# Nanobody swaps against a DUF4170 domain-containing protein

The target was a DUF4170 domain-containing protein from Sphingomonadaceae.

Target sequence: MSKMHLVFGGRVTDPRGLDYGDLSKIDVVGFFPDYKSAENAWRGAAQRTVDDAEMKYVIVHLHKLLEPDLD

Starting nanobody, numbered sequentially along the chain: EVQLVESGGGLVQAGGSLRLSCAASGFSIINLDAYWYRQAPGKEREWVAAISHVGGPWYADSVKGRFTISRDNSKNTVYLQMNSLKPEDTAVYYCNVDNGHDLDNPWSYWGQGTQVTVSS

Predicted starting complex, target first:
């Protein structure tokens, strides 16, 4: 079953967090139909920028935002 | 069983060197970021160094140029090479790994620590 995932990254000021210093320069890698494809893209983006230790890429399970809460 | 075990600590004279190891078992570190922290008696735990899952290193200013973090994914192990040690480096050193890249299912795991004592 396809579930939308988003991969993006950018320059952070602290390796322990996601405090992106310039939101206008976020690298949006793309949207992916499952976690495995998102993980492959995430790893690939991080590998391409490995010489810039300040770049940090993350995966968002965007499909969870699109699903309604059932109370 | 998941374990994260630090080793390589000990007593060393000021100016000396030690190499700490942090070995993971029961899970792979290949996609994880890794960190070294330290805590001296009576002080708060402080961050020392980080290495990304692809090998990008970061250092606290207090250790920059003296410590080197590295990883060997084939041995499922993270290292901290500590050179030019000072008495103020005396602390218990903790290894930490996390999957903070997964914003919806983050977790982290800590080792039990290894003592480093630097005599003047």
């Amino acid at each position: 079953m396809s579930k939308m995932h988003l991969v993006f990254g950018g320059r952070v000021t602290d390796p322990r967090g996601l405090d992106y210093g310039d939101l206008s320069k976020i690298d949006v890698v793309g949207f992916f139909p499952d976690y495995k494809s998102a993980e492959n893209a995430w790893r690939g983006a991080a590998q391409r920028t490995v010489d810039d230790a300040e770049m940090k890429y993350v995966i968002v399970h965007l499909h969870k935002l699109l699903e309604p809460d059932l109370d | 069983e998941v374990q994260l075990v630090e080793s390589g600590g000990g007593l060393v004279q000021a100016g000396g060197s030690l190499r700490l190891s942090c070995a993971a078992s029961g899970f792979s570190i290949i996609n994880l970021d890794a960190y070294w922290y330290r805590q001296a008696p009576g002080k708060e735990r402080e961050w020392v160094a980080a290495i990304s899952h692809v090998g990008g290193p970061w250092y606290a200013d207090s250790v920059k140029g003296r410590f080197t973090i590295s990883r060997d994914n084939s041995k499922n192990t993270v290292y901290l090479q500590m050179n030019s040690l000072k008495p103020e480096d005396t602390a218990v050193y903790y290894c930490n790994v996390d999957n903070g890249h997964d914003l919806d299912n983050p977790w982290s795991y800590w080792g039990q620590g290894t003592q480093v004592t630097v005599s003047s």

Every structure and binding outcome described here was computed rather than measured.

## 1. N31I + H101I

Binder Asn31 in CDR1 hydrogen-bonded to target Glu39 and Arg43. Binder His101 in CDR3 paired its backbone with target Ile59, and both residues touched target Trp42. The swaps were predicted to diminish binding sharply and were dropped. No reliable complex emerged. Isoleucine cannot make asparagine's side-chain hydrogen bonds, but either swap could have been responsible.

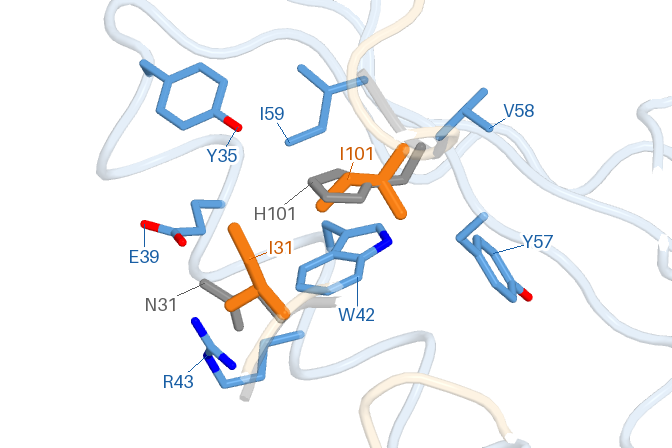
N31I + H101I near target Glu39, Trp42, Arg43 and Ile59, with old side chains gray, new ones orange and target residues blue. In every panel, a dashed line is a polar contact in that particular model; the description keeps to bonds found in a majority of the models.

## 2. G56S

Binder Gly56 in CDR2 grazed target Val50 and Ala53. With serine, predicted binding was essentially unchanged, so glycine stayed. Serine hydrogen-bonded to the Val50 backbone and rested against Ala53, perhaps merely replacing interactions with water.

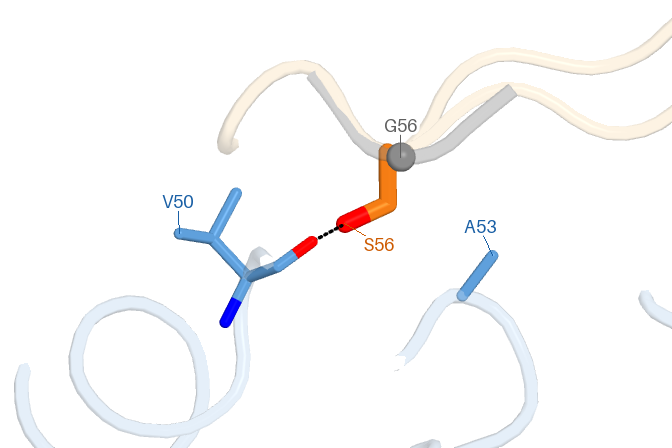
G56S beside target Val50 and Ala53.

## 3. P57A

Binder Pro57 in CDR2 scarcely reached target Ala53. The modelled interaction held steady, and proline was retained. Alanine was equally peripheral, although binder Trp58 lost contact with target Val12, Thr13 and Asp14, suggesting some leeway there.

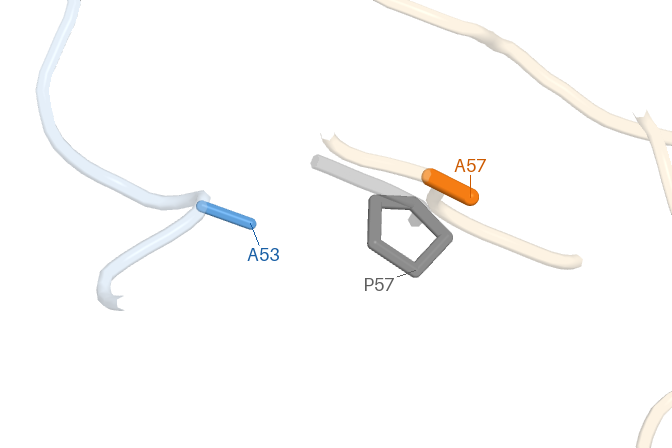
P57A beside target Ala53.

## 4. D102I + D104M

In CDR3, binder Asp102 hydrogen-bonded to target His61, while binder Asp104 bonded to that residue's backbone and touched target Lys64. The modelled interaction became much weaker, and the candidate was discarded. Its placement was uncertain. Two hydrophobic side chains probably suited this polar patch poorly, though their effects were not separated.

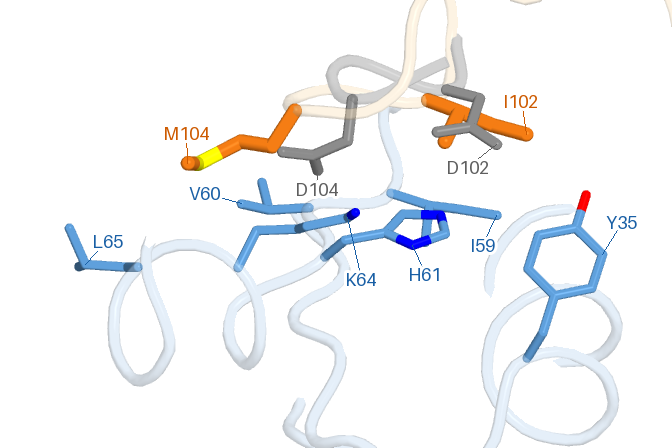
D102I + D104M near target His61 and Lys64.

## 5. D33I + V54D

Binder Asp33 in CDR1 brushed target Lys56, and binder Val54 in CDR2 lay against target Ala46, Gln47 and Val50. This pair was predicted to diminish binding and was rejected. The complex could not be modelled confidently. Placing a charge on a largely nonpolar patch, or removing one near Lys56, may have been costly.

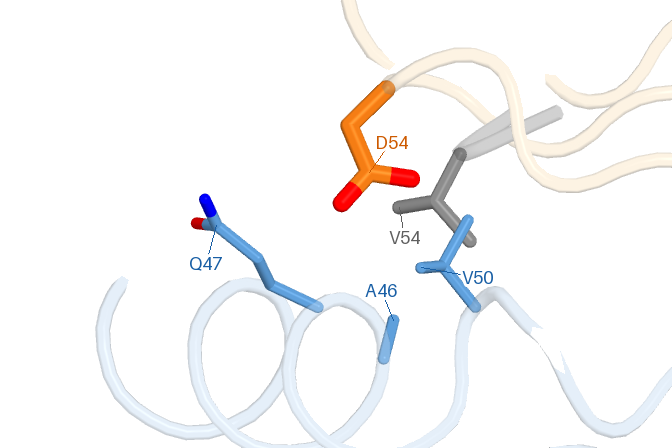
V54D beside target Ala46, Gln47 and Val50.

## 6. N105Y

Binder Asn105 in CDR3 made only glancing contact with target His61 and Lys64. Tyrosine left predicted binding about level and was not adopted. Its ring leaned on both residues, but extra contact here apparently added little.

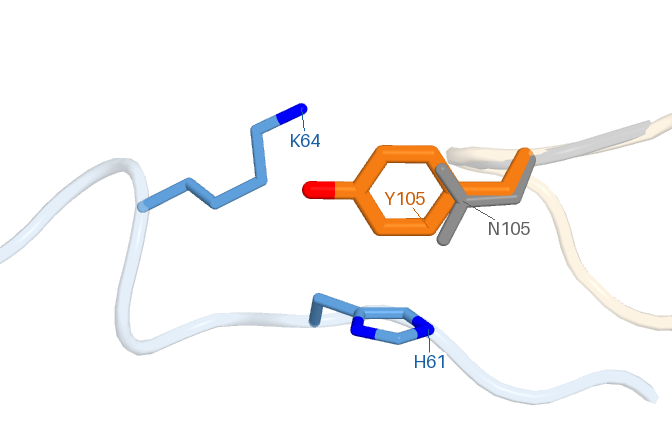
N105Y beside target His61 and Lys64.

## 7. H101G + L103I

Binder His101 touched target Trp42 and Ile59, and binder Leu103 covered target Leu18, Val58 and Val60. Both made backbone hydrogen bonds with Ile59. The swaps were predicted to boost binding, giving a new best design so far.

Gly101 gave up side-chain packing but kept the backbone bond, and Ile103 preserved leucine's contacts. Elsewhere, binder Tyr35 gained packing against target Pro15, and binder Trp58 shifted its contacts. Removing bulk may have helped CDR3 settle against the target strand, though neither swap was tested alone.

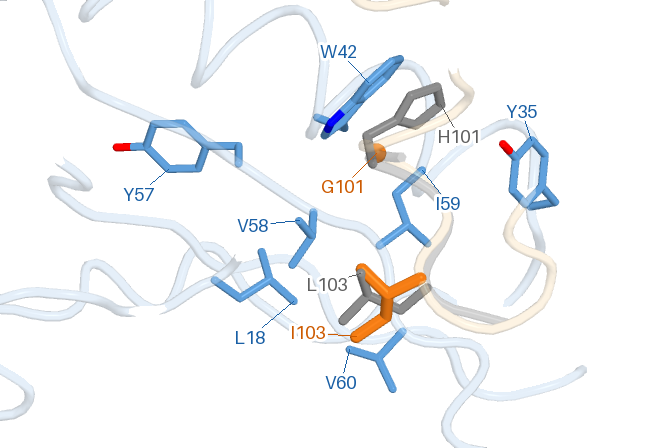
H101G + L103I near target Leu18, Trp42, Val58, Ile59 and Val60.

## 8. G56S + G101H

Binder Gly56 skimmed target Val50, while binder Gly101 held target Ile59 through its backbone. The modelled interaction got weaker, so both glycines remained. Ser56 again bonded to the Val50 backbone. His101 regained target Trp42, but binder Tyr35 lost its packing on target Pro15. Since G56S alone had been neutral earlier, histidine was the likelier cause.

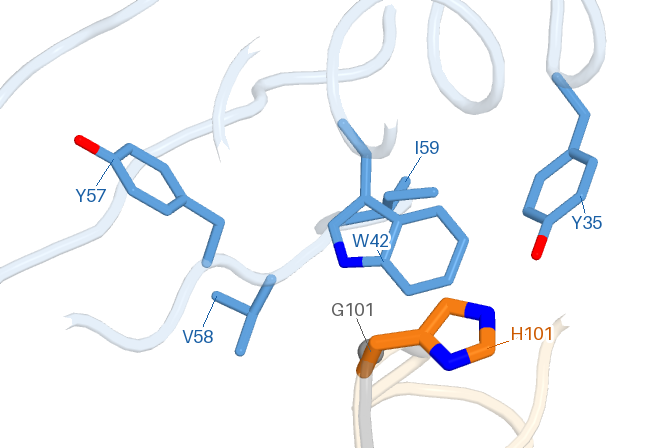
G101H near target Trp42 and Ile59.

## 9. V54M + W58Y

In CDR2, binder Val54 contacted target Ala46, Gln47 and Val50. Binder Trp58 spanned target Val12, Pro15, Glu54, Met55 and Lys56, and hydrogen-bonded to the Val12 backbone. Binding was predicted to diminish greatly, and neither swap was kept. No dependable binding arrangement was found. Tyrosine may have covered too little of this broad surface, or methionine may have been too long for valine's place.

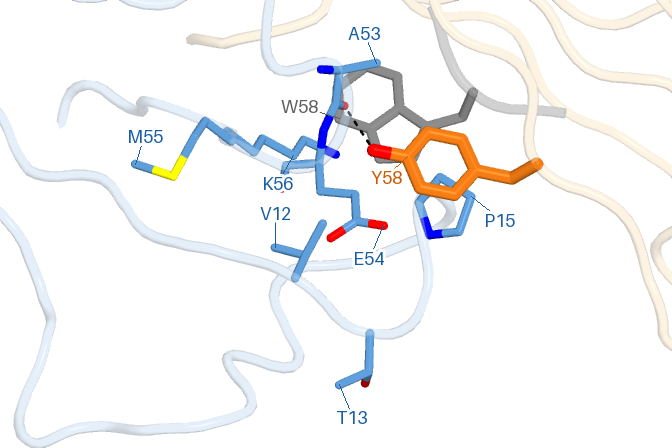
W58Y near target Val12, Pro15, Glu54, Met55 and Lys56.

## 10. H53F

Binder His53 in CDR2 rested on target Trp42 and Arg43. Phenylalanine strengthened the modelled interaction and entered the best design so far. It kept both contacts and also reached target Ala46, while binder Trp58 rearranged and binder Tyr35 lost some packing. A nonpolar ring probably better matched this helix face, formed by an indole, a methyl group and arginine's aliphatic stem.

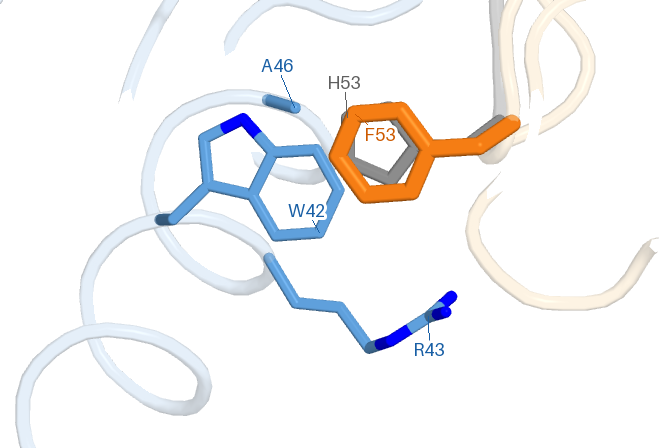
H53F beside target Trp42, Arg43 and Ala46.

## 11. I103P

Binder Ile103 in CDR3 sat against target Leu18, Val58 and Val60. Proline was predicted to boost binding and was carried forward. It touched only Leu18 and Val58, so contacts did not explain the gain. Its ring may have held the loop in a favorable shape while still offering a nonpolar surface.

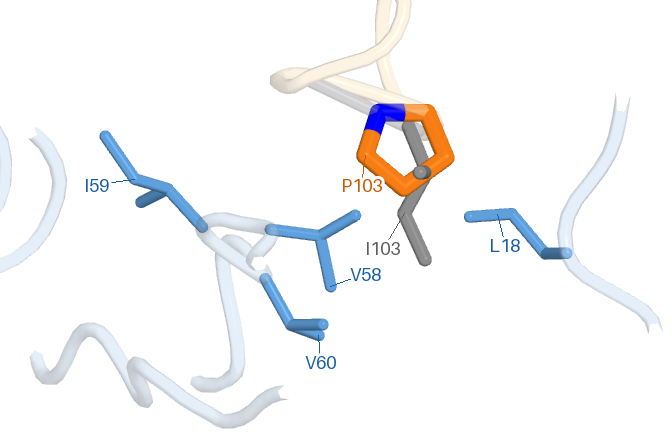
I103P near target Leu18, Val58 and Val60.

## 12. G100I + P106R

In CDR3, binder Gly100 lightly touched target Leu18, Lys56 and Val58, and binder Pro106 had no consistent partner. The modelled interaction got stronger, and this candidate became the best design so far.

Ile100 nestled against target Gly17, Leu18 and Lys56, while Arg106 hydrogen-bonded to the backbone of target Arg16. Binder Asp33 also formed a salt bridge with Lys56, and binder Tyr35 regained packing on target Pro15. Filling unused space and anchoring the target loop could both have helped, but their shares remained unknown.

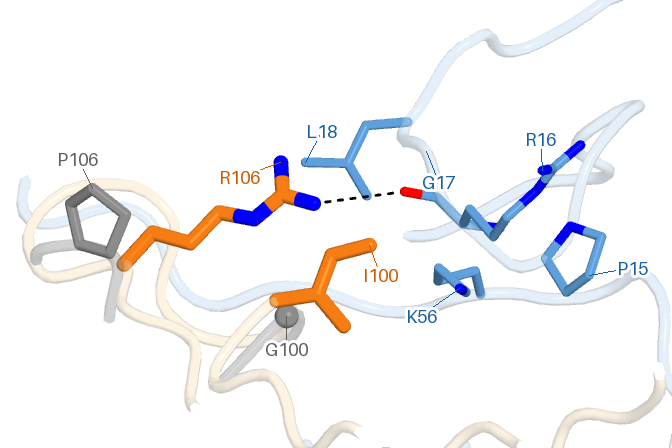
G100I + P106R near target Arg16, Gly17, Leu18 and Lys56.

## 13. N31S

Binder Asn31 hydrogen-bonded to target Glu39 and Arg43 and touched target Trp42. Serine made little difference to predicted binding, so asparagine stayed. The shorter side chain kept the Arg43 bond and Trp42 contact, suggesting that the Glu39 bond was dispensable.

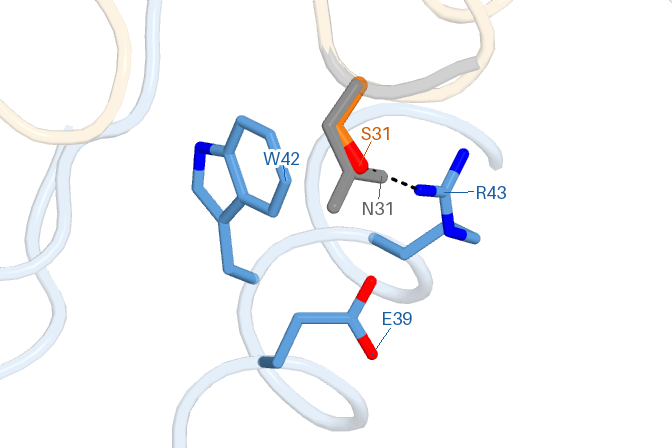
N31S near target Glu39, Trp42 and Arg43.

## 14. F53E + N105Y

Binder Phe53 covered target Trp42, Arg43 and Ala46, while binder Asn105 now hydrogen-bonded to target His61. The pair was predicted to diminish binding and was set aside. Glu53 retained only Trp42 and formed no salt bridge with Arg43. Tyr105 traded the hydrogen bond for packing on His61 and target Lys64. Losing the phenyl ring probably mattered more, since N105Y had been neutral in an earlier background.

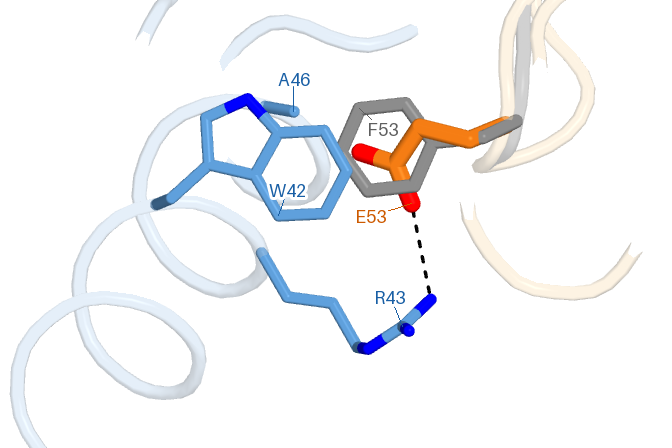
F53E beside target Trp42, Arg43 and Ala46.

## 15. I100F + G101H

Binder Ile100 contacted target Gly17, Leu18 and Lys56, and binder Gly101 was backbone-paired with target Ile59. The modelled interaction weakened substantially, leaving the best design so far in place. Phe100 lost Gly17, His101 touched target Trp42, and binder Ile30 lost its backbone hydrogen bond to target Arg43. Two adjacent rings may have crowded the interface, consistent with the earlier setback involving His101.

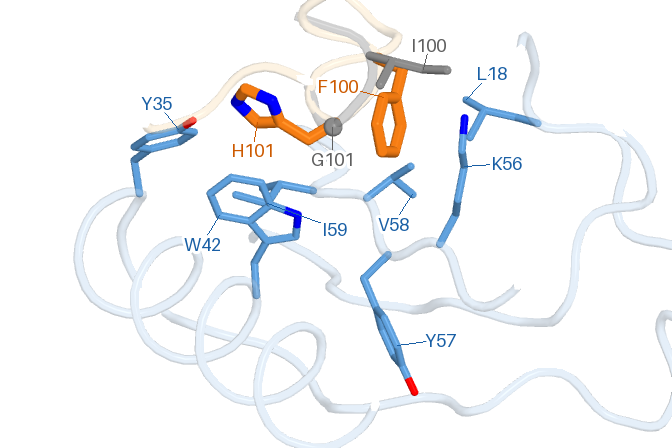
I100F + G101H near target Leu18, Trp42, Lys56 and Ile59.

## 16. D104G

Binder Asp104 touched target His61 and hydrogen-bonded to its backbone. Predicted binding hardly moved with glycine, and aspartate was retained. Gly104 made no lasting contact, so this bond seemed expendable, perhaps because binder Asp102 and Asn105 could also engage His61.

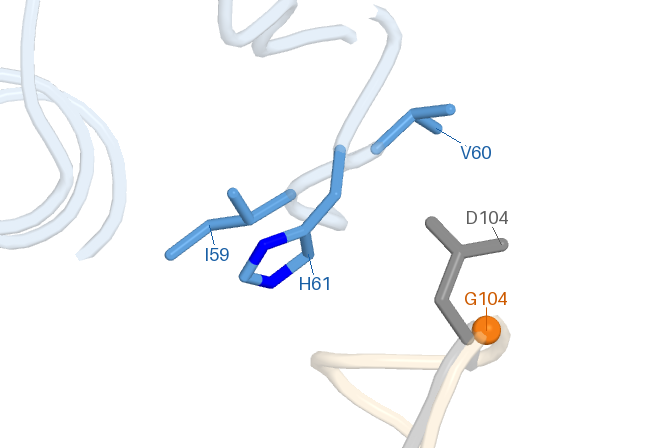
D104G near target Ile59, Val60 and His61.

## 17. G55P

Binder Gly55 in CDR2 only just reached target Val50. Proline was predicted to diminish binding severely and was rejected. Its contact was equally faint and did not explain the loss. The loop may need a backbone conformation that glycine allows and proline forbids.

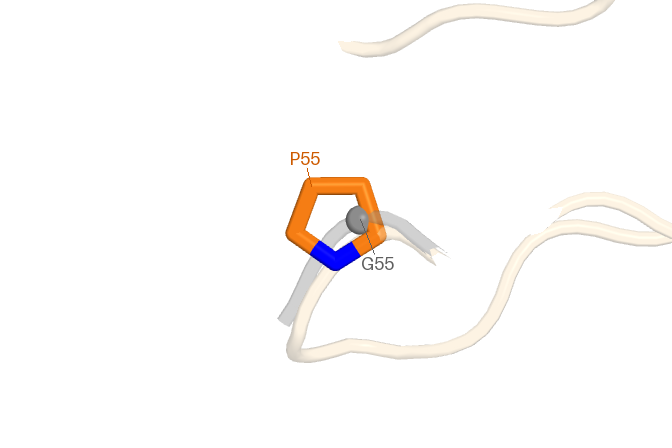
G55P, with no target residue close enough to be drawn.

## Final design and target preferences

Candidate 12 was the best overall, carrying H53F + G100I + H101G + L103P + P106R. Its interface was modelled confidently, and its predicted binding was much stronger than that of the starting nanobody.

Final sequence: EVQLVESGGGLVQAGGSLRLSCAASGFSIINLDAYWYRQAPGKEREWVAAISFVGGPWYADSVKGRFTISRDNSKNTVYLQMNSLKPEDTAVYYCNVDNIGDPDNRWSYWGQGTQVTVSS

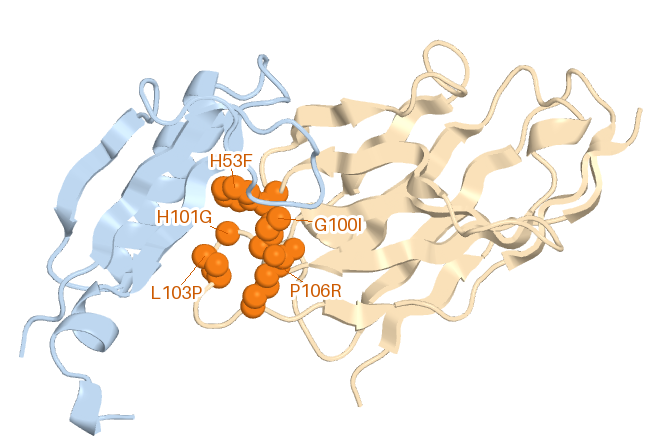
The final complex, with the target pale blue, the binder pale orange and side chains that differ from the start as orange spheres.

The predictions favored nonpolar binder residues along the target helix: aromatic Phe53 on Trp42, Arg43 and Ala46, with compact Val54 beside it. At the target strand and Leu18, they favored aliphatic Ile100, rigid Pro103 and a minimal Gly101 backbone-paired with Ile59. Binder Trp58, Tyr35 and framework Trp47 supplied aromatic cover around target Pro15, although none was varied alone.

Polar contacts completed the modelled interface, linking binder Asn31 to target Arg43, Asp33 to Lys56, Asp102 to His61, and Arg106 to the Arg16 backbone. Small changes at binder positions 31, 56, 57 and 104, or tyrosine at 105, were tolerated without gain.

The predictions argued most directly against proline at binder position 55. On the evidence of paired swaps, they also disfavored bulk at 101, acidic residues at 53 or 54, methionine at 54 with tyrosine at 58, and hydrophobic replacement of both aspartates facing target His61.